# Substitutions in a minibinder against cofilin

Target, cofilin from Sordariomycetes: MSSYSGVKIAPEVIEEFTKLKLKKAYKYIILKLSDDLKEVVVETTSSSEDWEEFRNKLLEAKFKTPTGHTKSPRYAIYDLHYETPEGPRTRIIFIAWSPDDAGIKAKMTYASSKDAAKRCLNGVHVEVQANDNDDLEFKTFCDKATRSN

Starting minibinder, 63 residues: FEEYQREFERELRDAGIEKFEDFIQRAFREAEREFQNAEDPEREAQRIMNRIFRKFQRELDRQ

The two are predicted to dock like this:
Amino acid sequence: MSSYSGVKIAPEVIEEFTKLKLKKAYKYIILKLSDDLKEVVVETTSSSEDWEEFRNKLLEAKFKTPTGHTKSPRYAIYDLHYETPEGPRTRIIFIAWSPDDAGIKAKMTYASSKDAAKRCLNGVHVEVQANDNDDLEFKTFCDKATRSN
Amino acid sequence: FEEYQREFERELRDAGIEKFEDFIQRAFREAEREFQNAEDPEREAQRIMNRIFRKFQRELDRQ
Repeated sequence: MSSYSGVKIAPEVIEEFTKLKLKKAYKYIILKLSDDLKEVVVETTSSSEDWEEFRNKLLEAKFKTPTGHTKSPRYAIYDLHYETPEGPRTRIIFIAWSPDDAGIKAKMTYASSKDAAKRCLNGVHVEVQANDNDDLEFKTFCDKATRSN
Repeated sequence: FEEYQREFERELRDAGIEKFEDFIQRAFREAEREFQNAEDPEREAQRIMNRIFRKFQRELDRQ
């Protein structure tokens, strides 16, 4: 990738997001950059409501380097159900996972590609930025995801 | 310590985000004494890098 805004969005990203948004097919989708860093692609879709399963997939994400693999950022889309005084509600949350201990190249590449990934996802309500294990605790995530009511 | 700053600035340029160079230069300059006083310089450099990157992320999101 030669500049930040040049990344392409694989058609599957929009297809799977549409299933989550309109059909409620998934609880979450995890997106990654392709190995050549030219595309945003779908890594995982899941209907599991187990937050720890989702959290662990982000914590385990790897970025390919010339010398092996290191910790990596990801993007994710999460269909959050929560209760309000007016009854249950949902919000579609875009999560930017950028672990502090990922390498600077990985973190910078995901930071520069984030707008392109977000702009193709019509119907995302809120973005949550997460940088460490505490940011991925469910209570912390929910507080950030619902604060802008 | 200067090599960490050069690496950050190189990756910033490779990603095409050049309008933040003054922001990054200031952030590393402000952190220089903290690094020089550290008992474990390599660990402190990583901590400083994490802090600077998070500030950069927040500023990038405002654009």

The site centers on a helical stretch of cofilin that presents the nonpolar side chains of I104, M108 and A111. Binder helix 1 meets it through E7, F8, E11 and L12, and helix 3 through F53, F56 and L60. Alongside lies a polar patch, where binder R54 forms salt bridges with target D100 and D132, and binder Q57 hydrogen bonds to target S98 and N131.

All structures and outcomes here come from computation, not measurement. Each step modifies the current lead, the best design so far, and is compared with it.

1. D61G comes out about level with the starting design in the prediction. On helix 3, D61 forms a salt bridge with target K114 but also sits near the like charge of target E127. Glycine makes no steady contact. Losing an attraction and a repulsion together may roughly cancel out. The starting design remains the current lead.

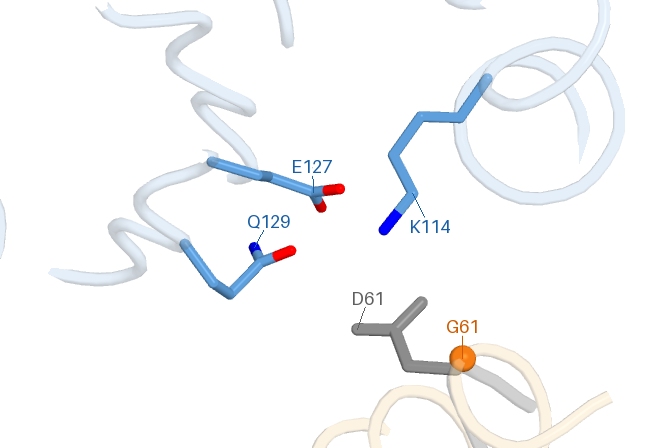
D61G beside target K114, E127 and Q129, with the old side chain gray, the new one orange and target residues blue. Only one of the repeated predictions is pictured each time, with dashes for its possible hydrogen bonds; only those that persist from model to model count as bonds in the text.

2. L12A with F53M comes out behind in the prediction, and neither is kept. On helix 1, A12 still touches target M108, and on helix 3, M53 still meets target I104, K107 and M108. Binder A15 and M49 gain contact with target M108 and I104, respectively, while binder F8 loses I104. A shorter side chain and a flexible replacement for a ring may fit this surface less snugly, though their effects cannot be separated.

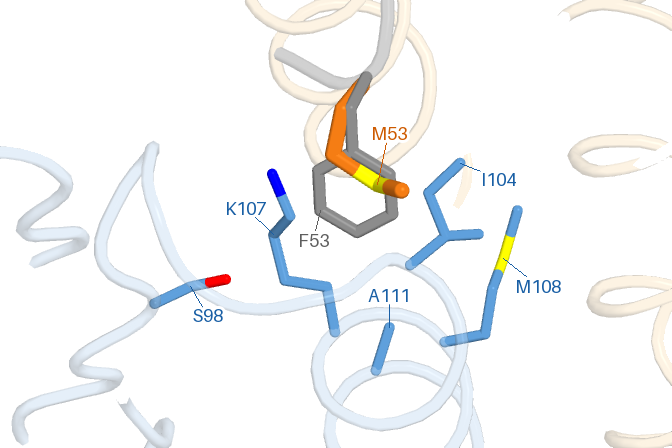
F53M among target S98, I104, K107, M108 and A111.

3. L60K puts the design ahead in the prediction. The leucine on helix 3 simply rests against target A111. Lysine hydrogen bonds to that residue's backbone and forms a salt bridge with target D115. Its long chain and charged tip appear to suit this spot, where nonpolar surface gives way to an acidic side chain. This variant becomes the current lead.

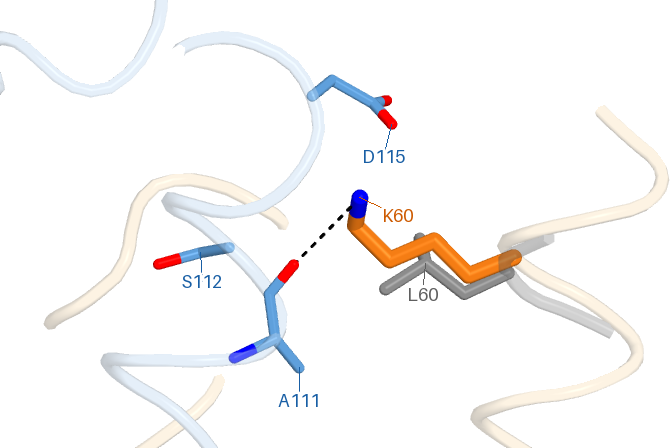
L60K near target A111, S112 and D115.

4. F1L, E11L and A15H together come out ahead in the prediction. Binder position 1 has no steady contact before or after. On helix 1, L11 gives up glutamate's salt bridge with target K105 but still lies against I104, K105 and M108. Where A15 only grazes the target, H15 reaches M108, T109 and S112 and hydrogen bonds to S112. Binder E7 loses contact with target I104. Better coverage of the target helix plausibly outweighs the losses, though no one substitution can take the credit. All three are carried forward.

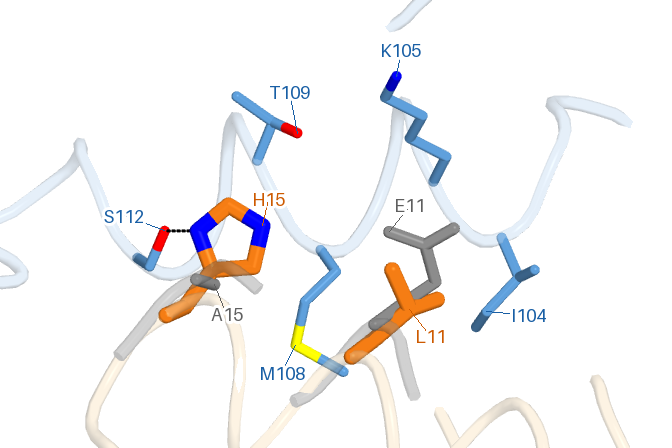
E11L and A15H along target I104, K105, M108, T109 and S112.

5. With R13Y, R54T and K60L, the design falls far behind in the prediction. On helix 1, Y13 loses only a faint contact with target S2. T54 loses arginine's salt bridges to target D100 and D132 and its contact with N131. L60 touches target Y4 and A111 but lacks lysine's polar bonds. Binder Q57 also loses its hydrogen bonds, while N50 gains one to target K107. The depleted polar network on helix 3 is a likely cause, and the current lead stands.

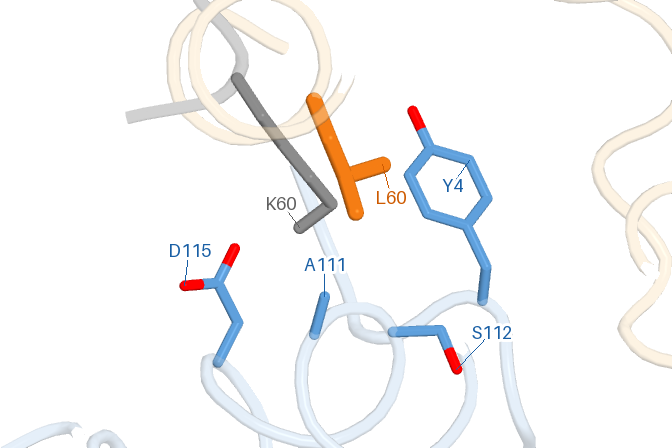
K60L with target Y4, A111, S112 and D115.

6. F56I comes out far behind in the prediction and is dropped. In the current lead, this helix 3 phenylalanine lies against target M108. The variant cannot be placed reliably on cofilin, so its contacts are unknown. Aromatic rings pair well with methionine, and the shorter, beta-branched isoleucine may fail to fill the same space.

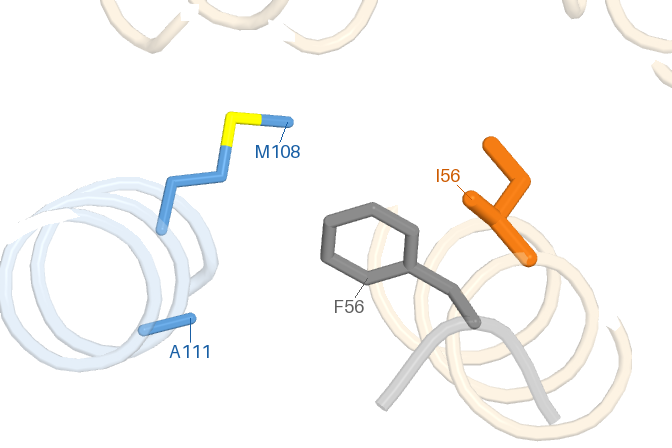
F56I next to target M108 and A111.

7. Y4K and F35Y move the binder ahead in the prediction. Neither position, on binder helices 1 and 2 respectively, makes a steady target contact before or after. Elsewhere, binder E7 and M49 come into contact with target I104. An indirect adjustment of the fit is possible, but the contacts do not show how either substitution helps. Both join the current lead.

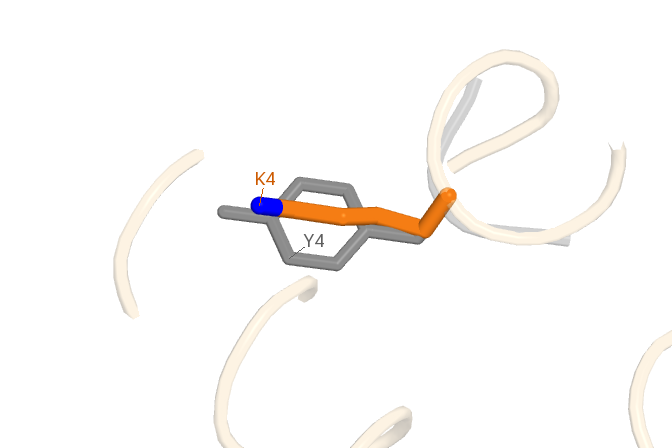
Binder Y4K, with no target residue close enough to be drawn.

8. F8M paired with N50R lands far behind in the prediction. In the current lead, F8 on helix 1 touches target M108, while N50 on helix 3 rests against target D100 and hydrogen bonds to K107. No dependable arrangement emerges for the variant. Removing a ring beside M108 could hurt, as could adding positive charge near K107. Neither substitution is kept.

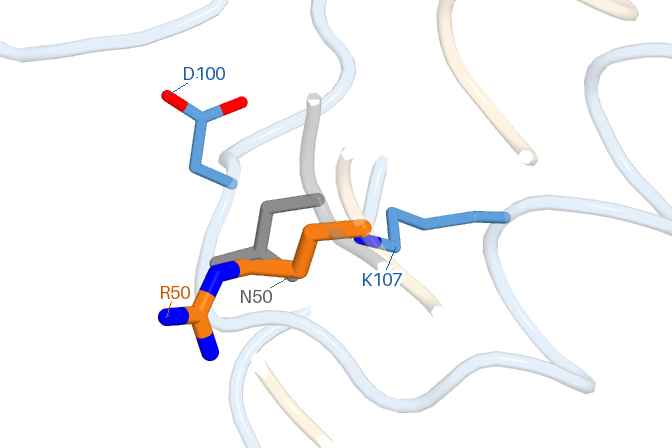
N50R near target D100 and K107.

9. The prediction places I17S, N50L and F56Q together far behind the current lead, which stays unchanged. Before substitution, loop residue I17 only brushes target M108 and S112, N50 hydrogen bonds to target K107, and F56 sits against M108. The variant's position on cofilin is uncertain. Leucine's side chain cannot make that hydrogen bond, and glutamine puts a polar group in place of a ring. Step 6 suggests that losing F56 could be enough by itself.

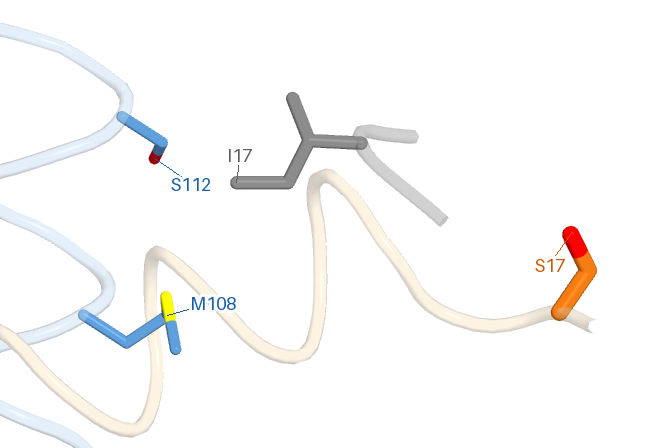
I17S with target M108 and S112, the variant laid onto the earlier design's pose.

10. L11I, L12N and F53Y come out far behind in the prediction and are set aside. All three original residues touch target M108, with L11 also meeting I104 and K105, and F53 meeting I104 and K107. The variant yields no trustworthy complex. Asparagine and the tyrosine hydroxyl may be costly to bury in this nonpolar cluster, and isoleucine favors a helix less than leucine does.

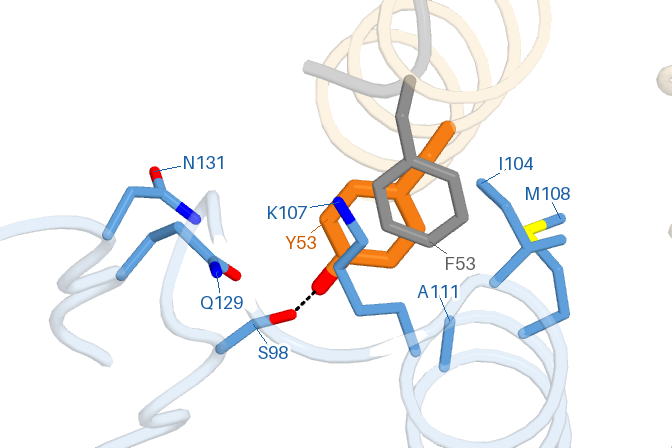
F53Y among target S98, I104, K107, M108, A111, Q129 and N131.

11. Combining E7D and F53A leaves the design far behind in the prediction. E7 on helix 1 and F53 on helix 3 both contact target I104, and the ring extends over K107 and M108. The variant has no well-defined placement. Both substitutions shorten a side chain, which could leave I104 poorly covered. The current lead is retained.

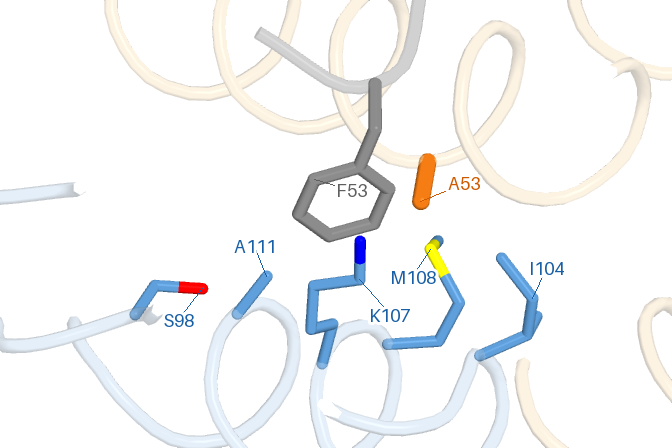
F53A facing target S98, I104, K107, M108 and A111.

12. H15N with K60V comes out far behind in the prediction. In the current lead, H15 lies across target M108, T109 and S112, with hydrogen bonds to T109 and S112. N15 keeps only the contact and bond with S112. V60 scarcely reaches target A111 and loses both the backbone hydrogen bond and the D115 salt bridge. Binder F8 and I17 gain contact with target I104 and S112, respectively, while binder M49 loses I104. The shorter side chains probably give up too much, and neither is kept.

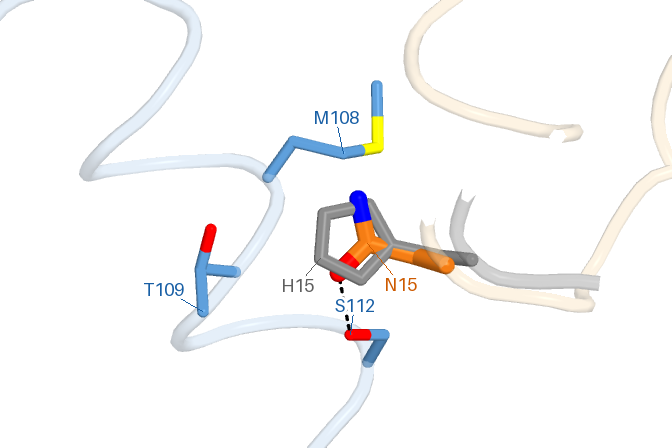
H15N beside target M108, T109 and S112.

13. E7L sends the design far behind in the prediction and is discarded. The glutamate touches target I104, so leucine might seem a natural match, yet the variant cannot be positioned with confidence. The contacts do not explain this. Glutamate may help through its charge or its compatibility with solvent.

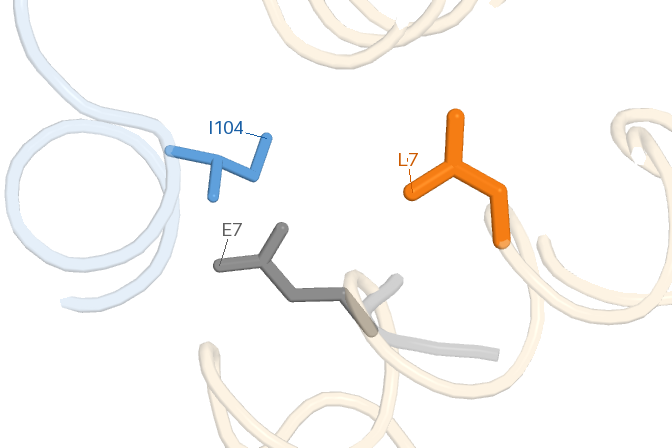
E7L with target I104, the variant laid onto the earlier design's pose.

14. With F53W and K60R, the variant comes out far behind in the prediction. F53 fits against target I104, K107 and M108, and K60 bonds to target A111 and D115. The modelled complex is too uncertain to show what their replacements do. Each keeps its chemical class but is larger, so a mismatch of shape at either site is plausible. The current lead stands.

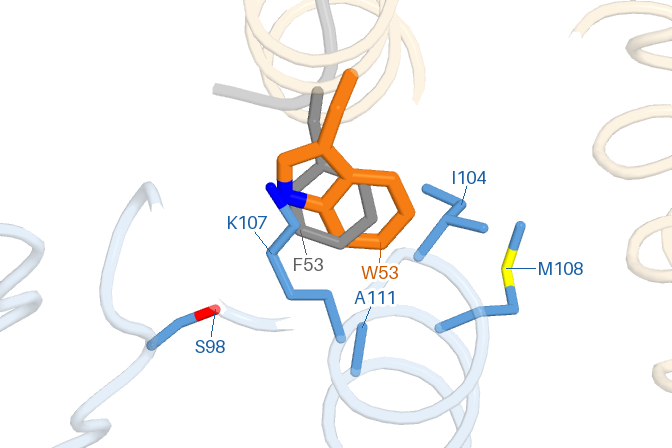
F53W amid target S98, I104, K107, M108 and A111.

15. L11I, M49L and F53Y fall far behind in the prediction and are not carried forward. L11 on helix 1 and M49 and F53 on helix 3 all converge on target I104. The variant finds no reliable fit, perhaps because new branching and an added hydroxyl disturb that cluster. Sharing L11I and F53Y with step 10 casts suspicion on this pair without isolating either.

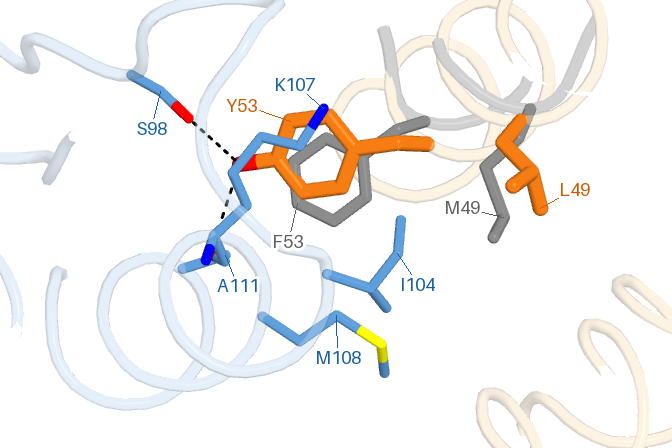
F53Y and M49L with target S98, I104, K107, M108 and A111.

16. The prediction puts F53W with R54S far behind, leaving the current lead in place. These helix 3 neighbors serve different surfaces: F53 covers target I104, K107 and M108, while R54 pairs with the acidic D100 and D132. The new contacts cannot be assigned reliably. Serine lacks arginine's reach and charge, and tryptophan, also present in step 14, may be too bulky.

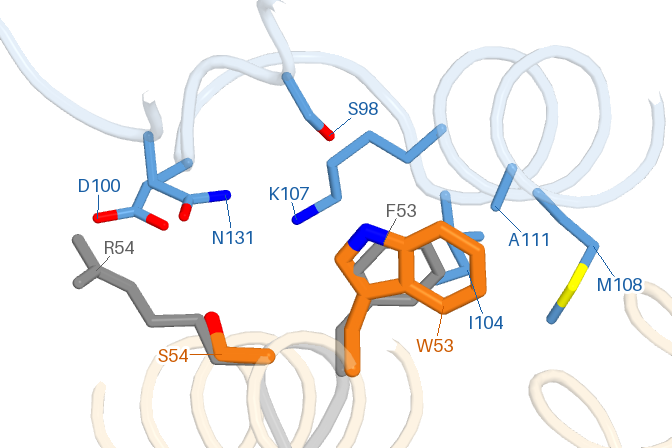
F53W and R54S with target S98, D100, I104, K107, M108, A111 and N131, the variant laid onto the earlier design's pose.

17. H15N, F56I and K60H come out far behind in the prediction, and none is kept. H15 and F56 both contact target M108, H15 bonds to target T109 and S112, and K60 to target A111 and D115. The variant's placement is unresolved. F56I alone has a similar outcome in step 6, so the other effects are unclear, although the shorter, mostly neutral histidine is unlikely to reproduce lysine's salt bridge.

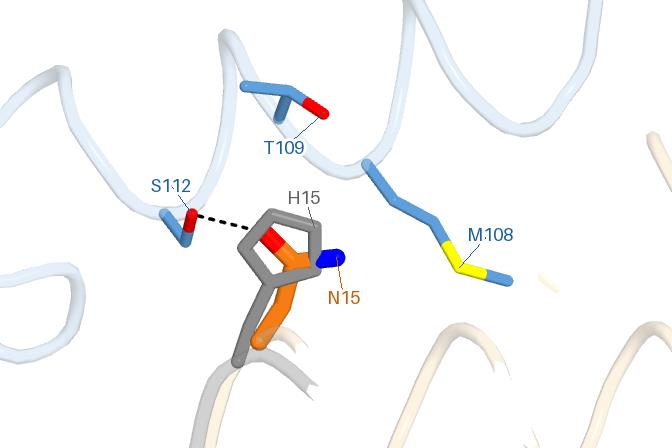
H15N with target M108, T109 and S112.

The best design overall is the lead from step 7: LEEKQREFERLLRDHGIEKFEDFIQRAFREAEREYQNAEDPEREAQRIMNRIFRKFQREKDRQ

It carries F1L, Y4K, E11L, A15H, F35Y and L60K. It comes out far ahead of the starting design in the prediction, and its interface is modelled with confidence.

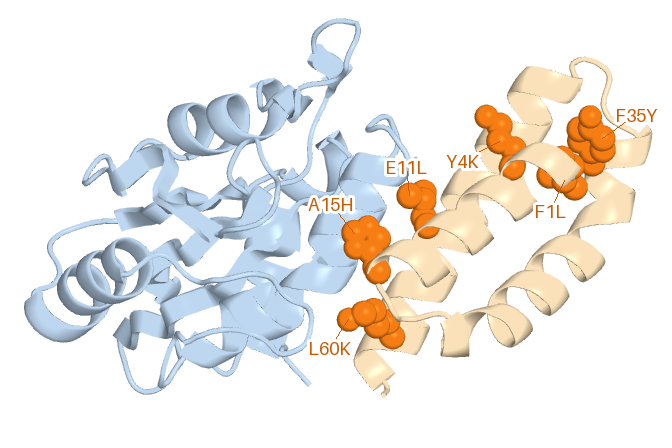
The whole final complex, with the target pale blue, the binder pale orange and side chains that differ from the start as orange spheres.

Against this cofilin, the predictions favor a closely fitted nonpolar cover over target I104 and M108, supplied by binder F8, L11, L12, M49, F53 and F56. The preference for phenylalanine over isoleucine at 56 is tested directly. Every variant replacing F53, whether with a smaller, larger or more polar residue, also falls behind, though always alongside other substitutions.

Around that center, the predictions favor polar side chains long enough to reach their partners. Binder K60, bonding to target D115 and the A111 backbone, has the clearest support. Combined substitutions also point to histidine at 15 for target T109 and S112, asparagine at 50 for target K107, and arginine at 54 for target D100 and D132. Binder Q57 bonds to target S98 and N131 but is never varied, while D61 appears dispensable in the starting design.

The predictions weigh against shrinking the central rings, adding bulk or polar groups to the nonpolar cluster, shortening the side chains that reach the target's acids, and replacing binder E7 with leucine merely because its partner is nonpolar.